User: The target is the glutaredoxin domain-containing protein from Euplotes crassus.

Target sequence: MGCTFSQDSSGSPSKGMMKSSVDELIDTNPVMIFSKSYCPFCNKAKQLLSKLNVRYKSIELDQVREGTRMQSLLRAKSGQSTVPNIYINKQHIGGSDDLERKFHTKELHALLDQAGVSHS

Starting nanobody, numbered sequentially: QVQLQESGGGLEQPGGSLRLSCATSGVGSNLYAIGWYRQAPGKQRELVATFFSGGRIKYADFVEGRFTISRDNAKNTVYLQMNGLRPEDTAVYYCHAFTRVPGRRDYADYWGQGTQVTVSS

A model of the two together, with the target as the first chain:
Amino acid sequence: MGCTFSQDSSGSPSKGMMKSSVDELIDTNPVMIFSKSYCPFCNKAKQLLSKLNVRYKSIELDQVREGTRMQSLLRAKSGQSTVPNIYINKQHIGGSDDLERKFHTKELHALLDQAGVSHS
Amino acid sequence: QVQLQESGGGLEQPGGSLRLSCATSGVGSNLYAIGWYRQAPGKQRELVATFFSGGRIKYADFVEGRFTISRDNAKNTVYLQMNGLRPEDTAVYYCHAFTRVPGRRDYADYWGQGTQVTVSS
Repeated sequence: MGCTFSQDSSGSPSKGMMKSSVDELIDTNPVMIFSKSYCPFCNKAKQLLSKLNVRYKSIELDQVREGTRMQSLLRAKSGQSTVPNIYINKQHIGGSDDLERKFHTKELHALLDQAGVSHS
Repeated sequence: QVQLQESGGGLEQPGGSLRLSCATSGVGSNLYAIGWYRQAPGKQRELVATFFSGGRIKYADFVEGRFTISRDNAKNTVYLQMNGLRPEDTAVYYCHAFTRVPGRRDYADYWGQGTQVTVSS
């Protein structure tokens, strides 16, 4: 649910269509994890990326006021309502299983290279 | 299939008490967290209390010792005892479960229908 509105020639910001905070995080962070702080598989996904020396951004949906709304927006955008929810180079990767699979098949390294992300 | 059904809401006076119940089914061994959220009109849904599978309990700061979460495993029911009710506690209260998706390394949220708690001002 992206909600914007129009305030045309008056000089005030338009509210007709706004980028959601979810869209902004994905657009500005080459590796983005939507997470919950107590989630074991979220932590496992973070550990894999850290092991590869990959810089990533994560947001803990259980610790932000808008977390429930952001999770609904992620479902609408990606079709995934679960965590972790991972994006690389603005592309929806999926959850922990999807990340691990791409690591074992070497696809993850190729994705990171395409995104211009340093890794081991 | 995870199913959650709340009951026990109603109208109370300030300082009064209510006990909310959440009947659960389908949660099984995949349950990681279960508890209560609330949503007042025009506001976002917020945590009230959560029971984690390891036995740890978390309460929101605004609870200030007034509410107690408990669980009866034989009845598959989670309770929220609400004492010292205030008008600010007026909201729809939702049972919430956080469960591992079977066969996957993902966690999903499940919600009940909600039960209305109204504390007169």

All structures and binding changes here are computed predictions, not laboratory measurements. Is the nanobody predicted to bind better with F98->S?

Model: No, worse. In the starting design, CDR3's F98 rests against the target's K36, Y38, C39 and V83. The mutant cannot be placed reliably, probably because serine is too small and polar to fill that space.

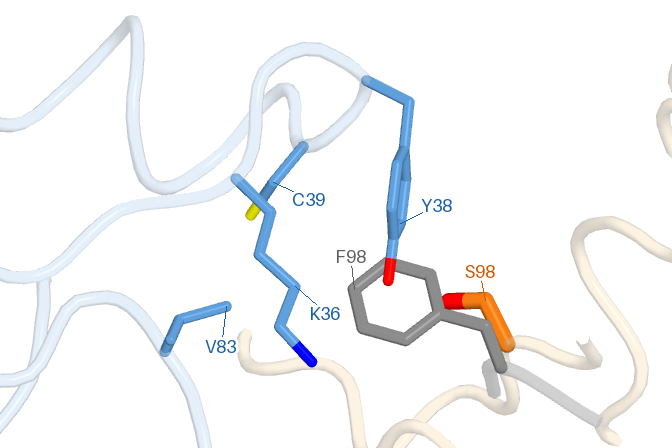
F98->S beside the target's K36, Y38, C39 and V83, with the old side chain gray, the new one orange and target residues blue. Dashes in these pictures mark polar contacts in a single prediction; the text counts only contacts that most of the models share.

User: Which direction does predicted affinity move with F52->R?

Model: It stays about level, so F52 remains. In CDR2, arginine lies against the target's Y38 as phenylalanine did, perhaps using its flat guanidinium group. The binder's Y32 loses its hold on Y38, and its R105 stops packing against the target's E100, at little apparent cost.

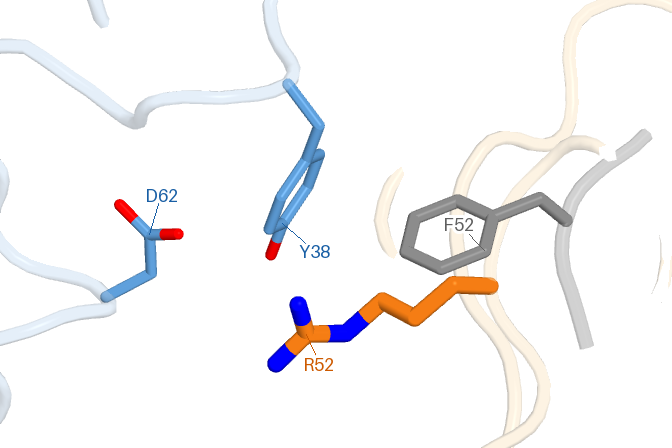
F52->R with the target's Y38 and D62.

User: How would you categorise the predicted effect of F52->E?

Model: Affinity-reducing. The mutant has no dependable binding mode. A carboxylate is likely a poorer partner for the ring of the target's Y38 than phenylalanine or arginine.

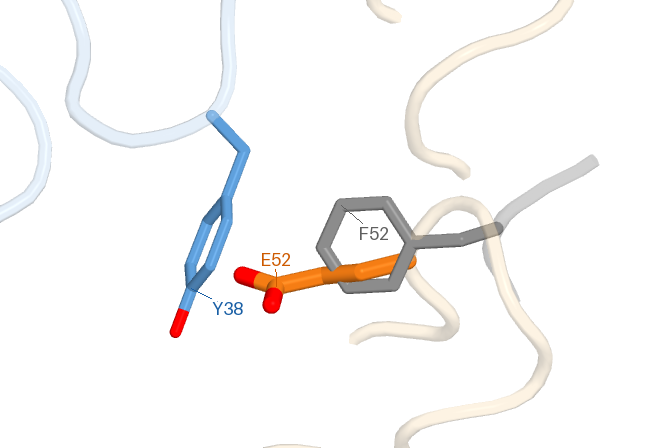
F52->E with the target's Y38.

User: Is binding expected to improve with F98->W?

Model: No, it worsens, and the placement becomes uncertain. With serine also losing, the space among the target's K36, Y38, C39 and V83 seems to suit a ring of phenylalanine's size.

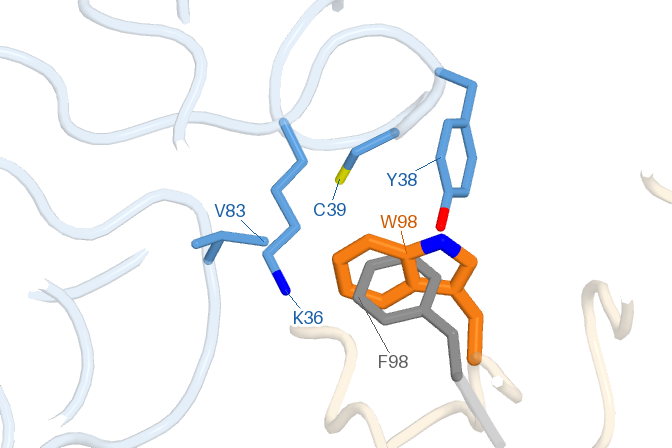
F98->W with the target's K36, Y38, C39 and V83.

User: Where does modelled affinity go with F52->R + R56->T + R100->G?

Model: Downward, with no trustworthy pose. F52->R alone was tolerated and the binder's R56 has no lasting target contact, so suspicion falls on its R100, which leans on the target's F41. Glycine removes that side chain and may loosen CDR3, though this mutant doesn't isolate the effect.

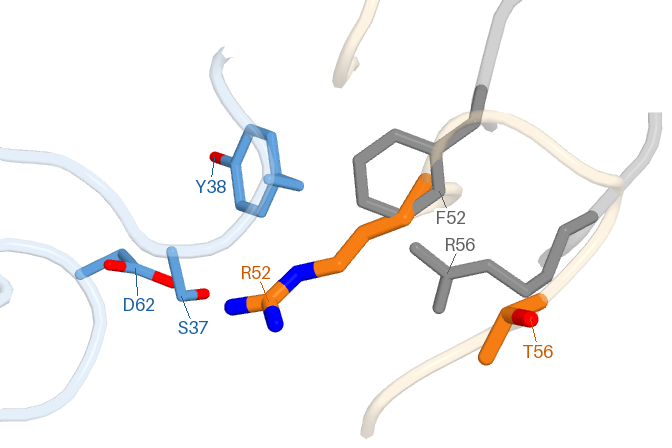
F52->R + R56->T near the target's S37, Y38 and D62.

User: What is the predicted category for F52->N + R100->L + R105->H?

Model: Affinity-reducing, and the docking is unresolved. The replaced residues cover the target's Y38 and F41, and R105 also forms salt bridges with its D97 and E100. Histidine, shorter and mostly uncharged, probably cannot keep those, but any of the substitutions could contribute.

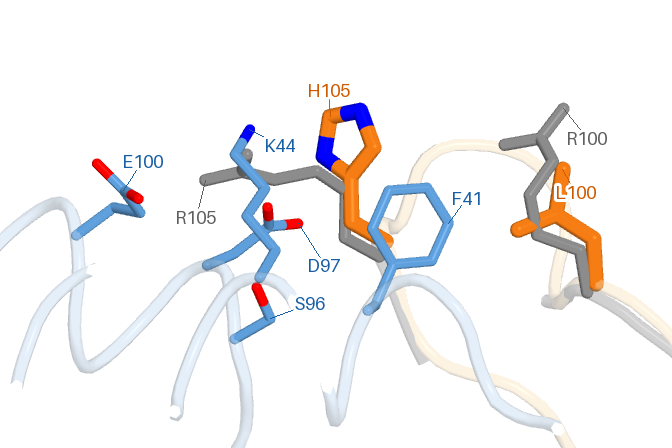
R105->H + R100->L with the target's F41, K44, S96, D97 and E100.

User: Does F52->L + R104->G + D109->S give better predicted binding?

Model: No, worse, and no clear pose emerges. The binder's D109 forms a salt bridge with the target's K36 and a hydrogen bond with Q71, and serine lacks the charge for the bridge. The mutant also gives up the ring against Y38 and an arginine grazing F41 and D97, so the cause is unassigned.

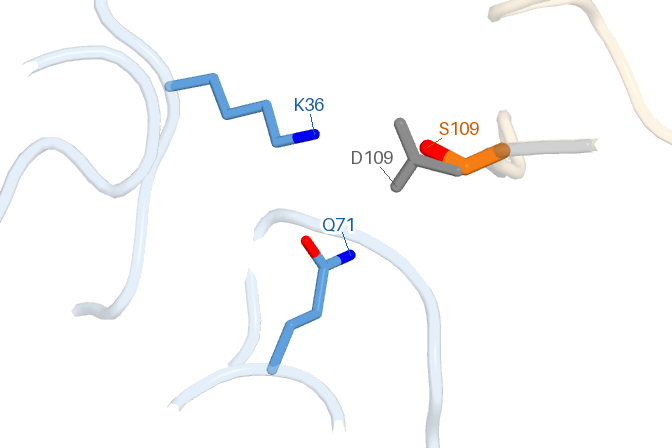
D109->S laid onto the earlier design's pose, with the target's K36 and Q71.

User: Which way is affinity predicted to move with R105->K?

Model: Upward, and this becomes the working design. Lysine keeps the packing on the target's F41, D97 and E100, the backbone hydrogen bond to D97 and the salt bridge to E100. It adds packing and a backbone-to-backbone hydrogen bond with S96, while the binder's R104 takes over the salt bridge to D97. The loop may simply settle better against this helix.

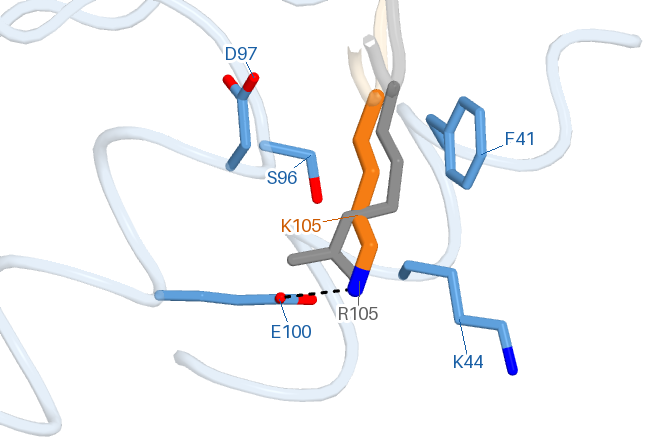
R105->K with the target's F41, K44, S96, D97 and E100.

User: How do the predictions class Y32->V + Y107->E + D109->N?

Model: Strongly affinity-reducing, with no reliable placement. In the working design, CDR1's Y32 touches the target's Y38 and P40 and hydrogen-bonds to the Y38 backbone. CDR3's Y107 covers C39, P40 and F41 and pairs backbones with V83. Removing both rings along with the charge facing K36 plausibly costs too much at once.

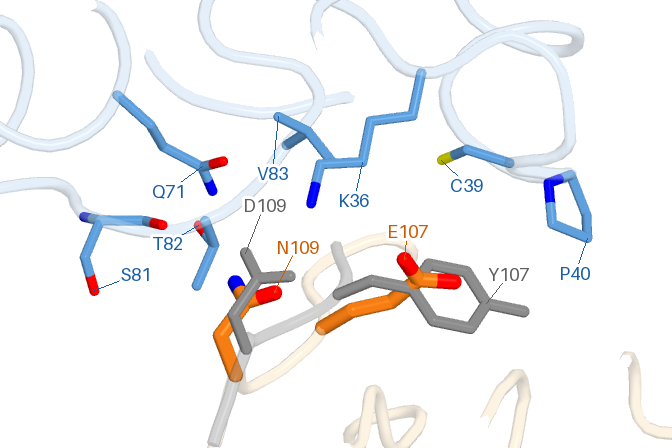
Y107->E + D109->N laid onto the earlier design's pose, with the target's K36, C39, P40, Q71 and V83.

User: With K105 in place, is F98->S predicted to bind better?

Model: No, far worse, and again the pose is uncertain. The gain at 105 apparently cannot replace the ring lying against the target's K36, Y38, C39 and V83.

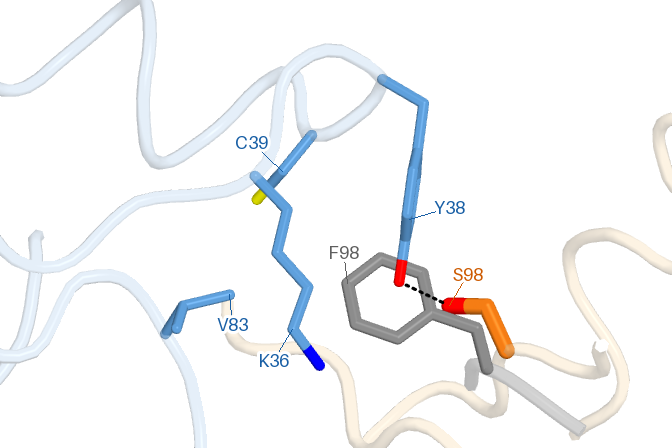
F98->S with the target's K36, Y38, C39 and V83.

User: What direction does computed affinity take with D106->M?

Model: Sharply upward, so M106 joins the working design. Methionine gives up aspartate's hydrogen bond to the target's T82 but still packs there, and the binder's R104 now presses against the target's D97. These small changes hardly explain so large a gain. A greasy side chain may be easier to bury here than a negative charge.

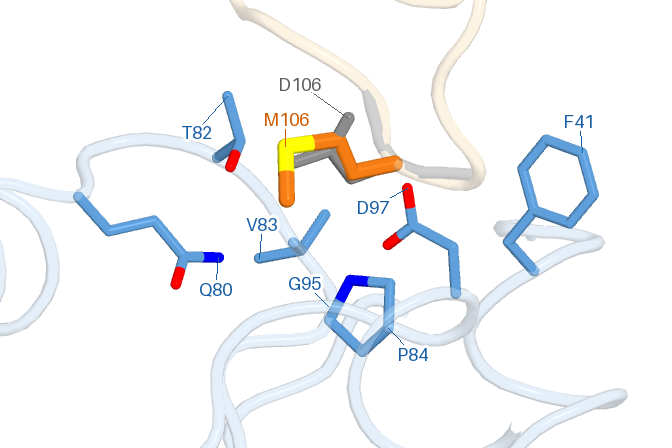
D106->M with the target's F41, T82, V83, P84 and D97.

User: Which predicted category fits Y32->Q + T99->V + K105->R?

Model: Roughly affinity-neutral, and the working design stands. The binder's Q32 keeps the target's P40 but loses Y38, while position 99 makes no stable contact before or after. Arginine at 105 reproduces lysine's contacts, including the bond to S96, so that arrangement doesn't require lysine.

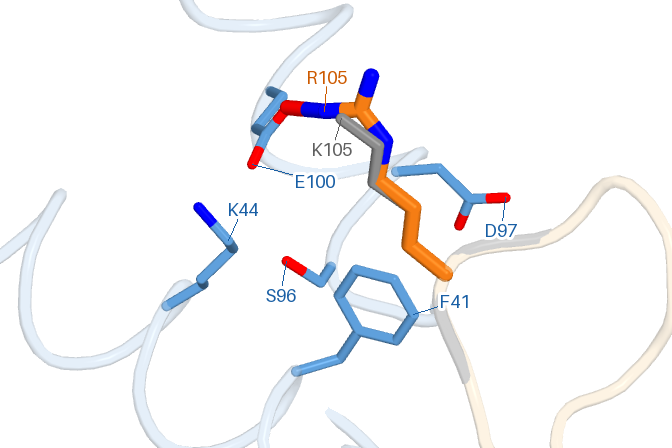
K105->R with the target's F41, K44, S96, D97 and E100.

User: Is binding modelled as better with Y32->L?

Model: No, far worse. Leucine touches the target's P40 but loses both the packing and the hydrogen bond with Y38. The binder's R104 also stops packing on D97, and its Y107 on C39. Glutamine lost Y38 too in a mutant that held level, so that loss alone doesn't explain the drop.

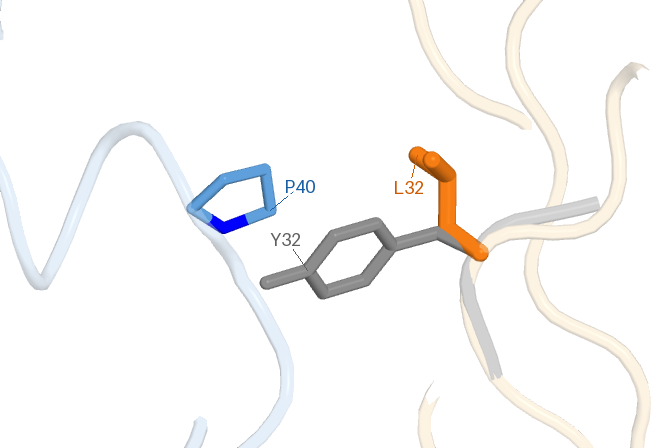
Y32->L beside the target's P40, with the old binder laid onto the new pose.

User: Where does predicted affinity go with Y32->L + G103->K + K105->M?

Model: Upward, and all three substitutions carry forward. L32 now reaches both Y38 and P40 on the target, though tyrosine's hydrogen bond is gone and the binder's Y107 again leaves C39. M105 gives up the salt bridge to the target's E100, keeps the other contacts and adds packing on K44, which might welcome an uncharged neighbour. K103, like glycine, only brushes D97. Since Y32->L alone was costly, the CDR3 substitutions seem to compensate, but their shares can't be separated.

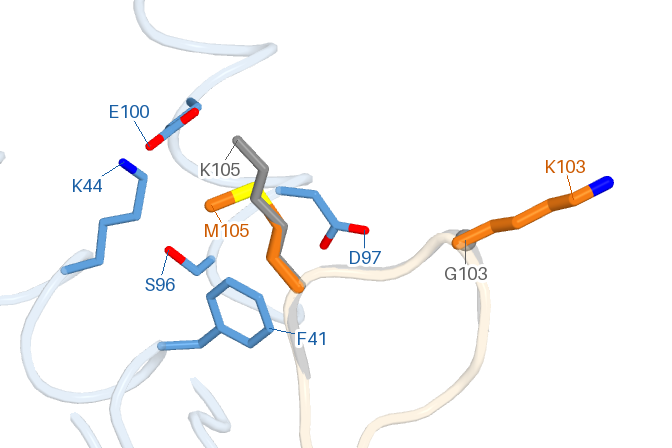
K105->M + G103->K with the target's F41, K44, S96, D97 and E100.

User: How is Y107->F categorised in the predictions?

Model: Strongly affinity-reducing, with no convincing pose. Y107 packs on the target's P40 and F41 and pairs backbones with V83, all of which phenylalanine could in principle do. The hydroxyl seems to matter, but the contacts don't show why.

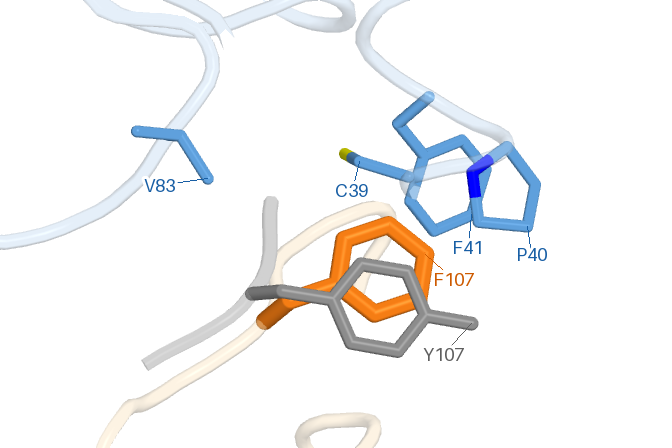
Y107->F laid onto the earlier design's pose, with the target's C39, P40, F41 and V83.

User: Is the nanobody expected to bind better with F52->I + R100->Y + Y107->D?

Model: No, far worse, and it docks differently. I52 touches the target's Y38 and P40, and Y100 sits on T82 instead of F41. D107 leaves P40 and F41 for a salt bridge with K36 and hydrogen bonds to Q71 and the V83 backbone. These polar contacts apparently don't repay the lost packing, though no single substitution can be blamed.

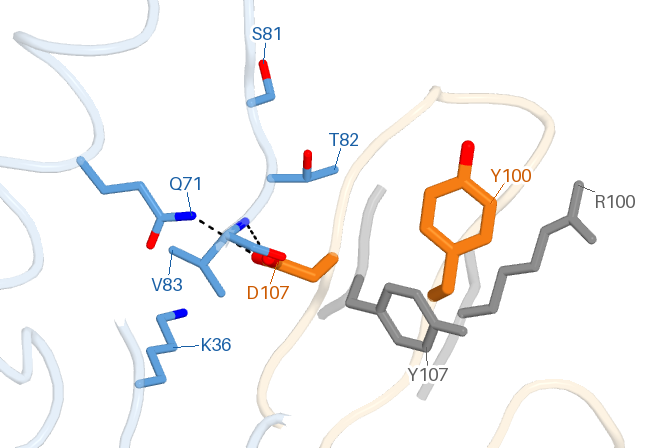
Y107->D + R100->Y with the target's K36, Q71, S81, T82 and V83, the old binder laid onto the new pose.

User: Which design comes out best, and what does this target want?

Model: The best carries Y32->L + G103->K + R105->M + D106->M. It has a confidently modelled interface and is predicted to bind far better than the start.

Final sequence: QVQLQESGGGLEQPGGSLRLSCATSGVGSNLLAIGWYRQAPGKQRELVATFFSGGRIKYADFVEGRFTISRDNAKNTVYLQMNGLRPEDTAVYYCHAFTRVPKRMMYADYWGQGTQVTVSS

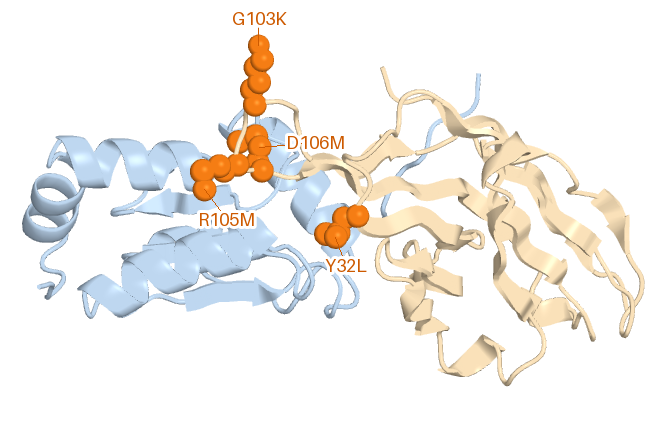
The whole final complex, with the target pale blue, the binder pale orange and side chains that differ from the start as orange spheres.

The predictions favor covering the target's Y38, C39, P40 and F41, mainly through CDR3. They want phenylalanine at binder position 98, tyrosine at 107, and phenylalanine or arginine at 52. Methionine at 106, against the target's T82, gives the largest gain from a single substitution. Position 105 suits a long, flexible side chain, not necessarily charged, with its backbone bonded to the target's S96 and D97.

The best design also keeps the binder's R100 on F41, its R104 paired with the target's D97 and D98, and its D109 on K36 and Q71, although these were only changed in combinations. The predictions argue against serine or tryptophan at 98, glutamate at 52, removing the hydroxyl at 107, and leucine at 32 without the accompanying changes at 103 and 105.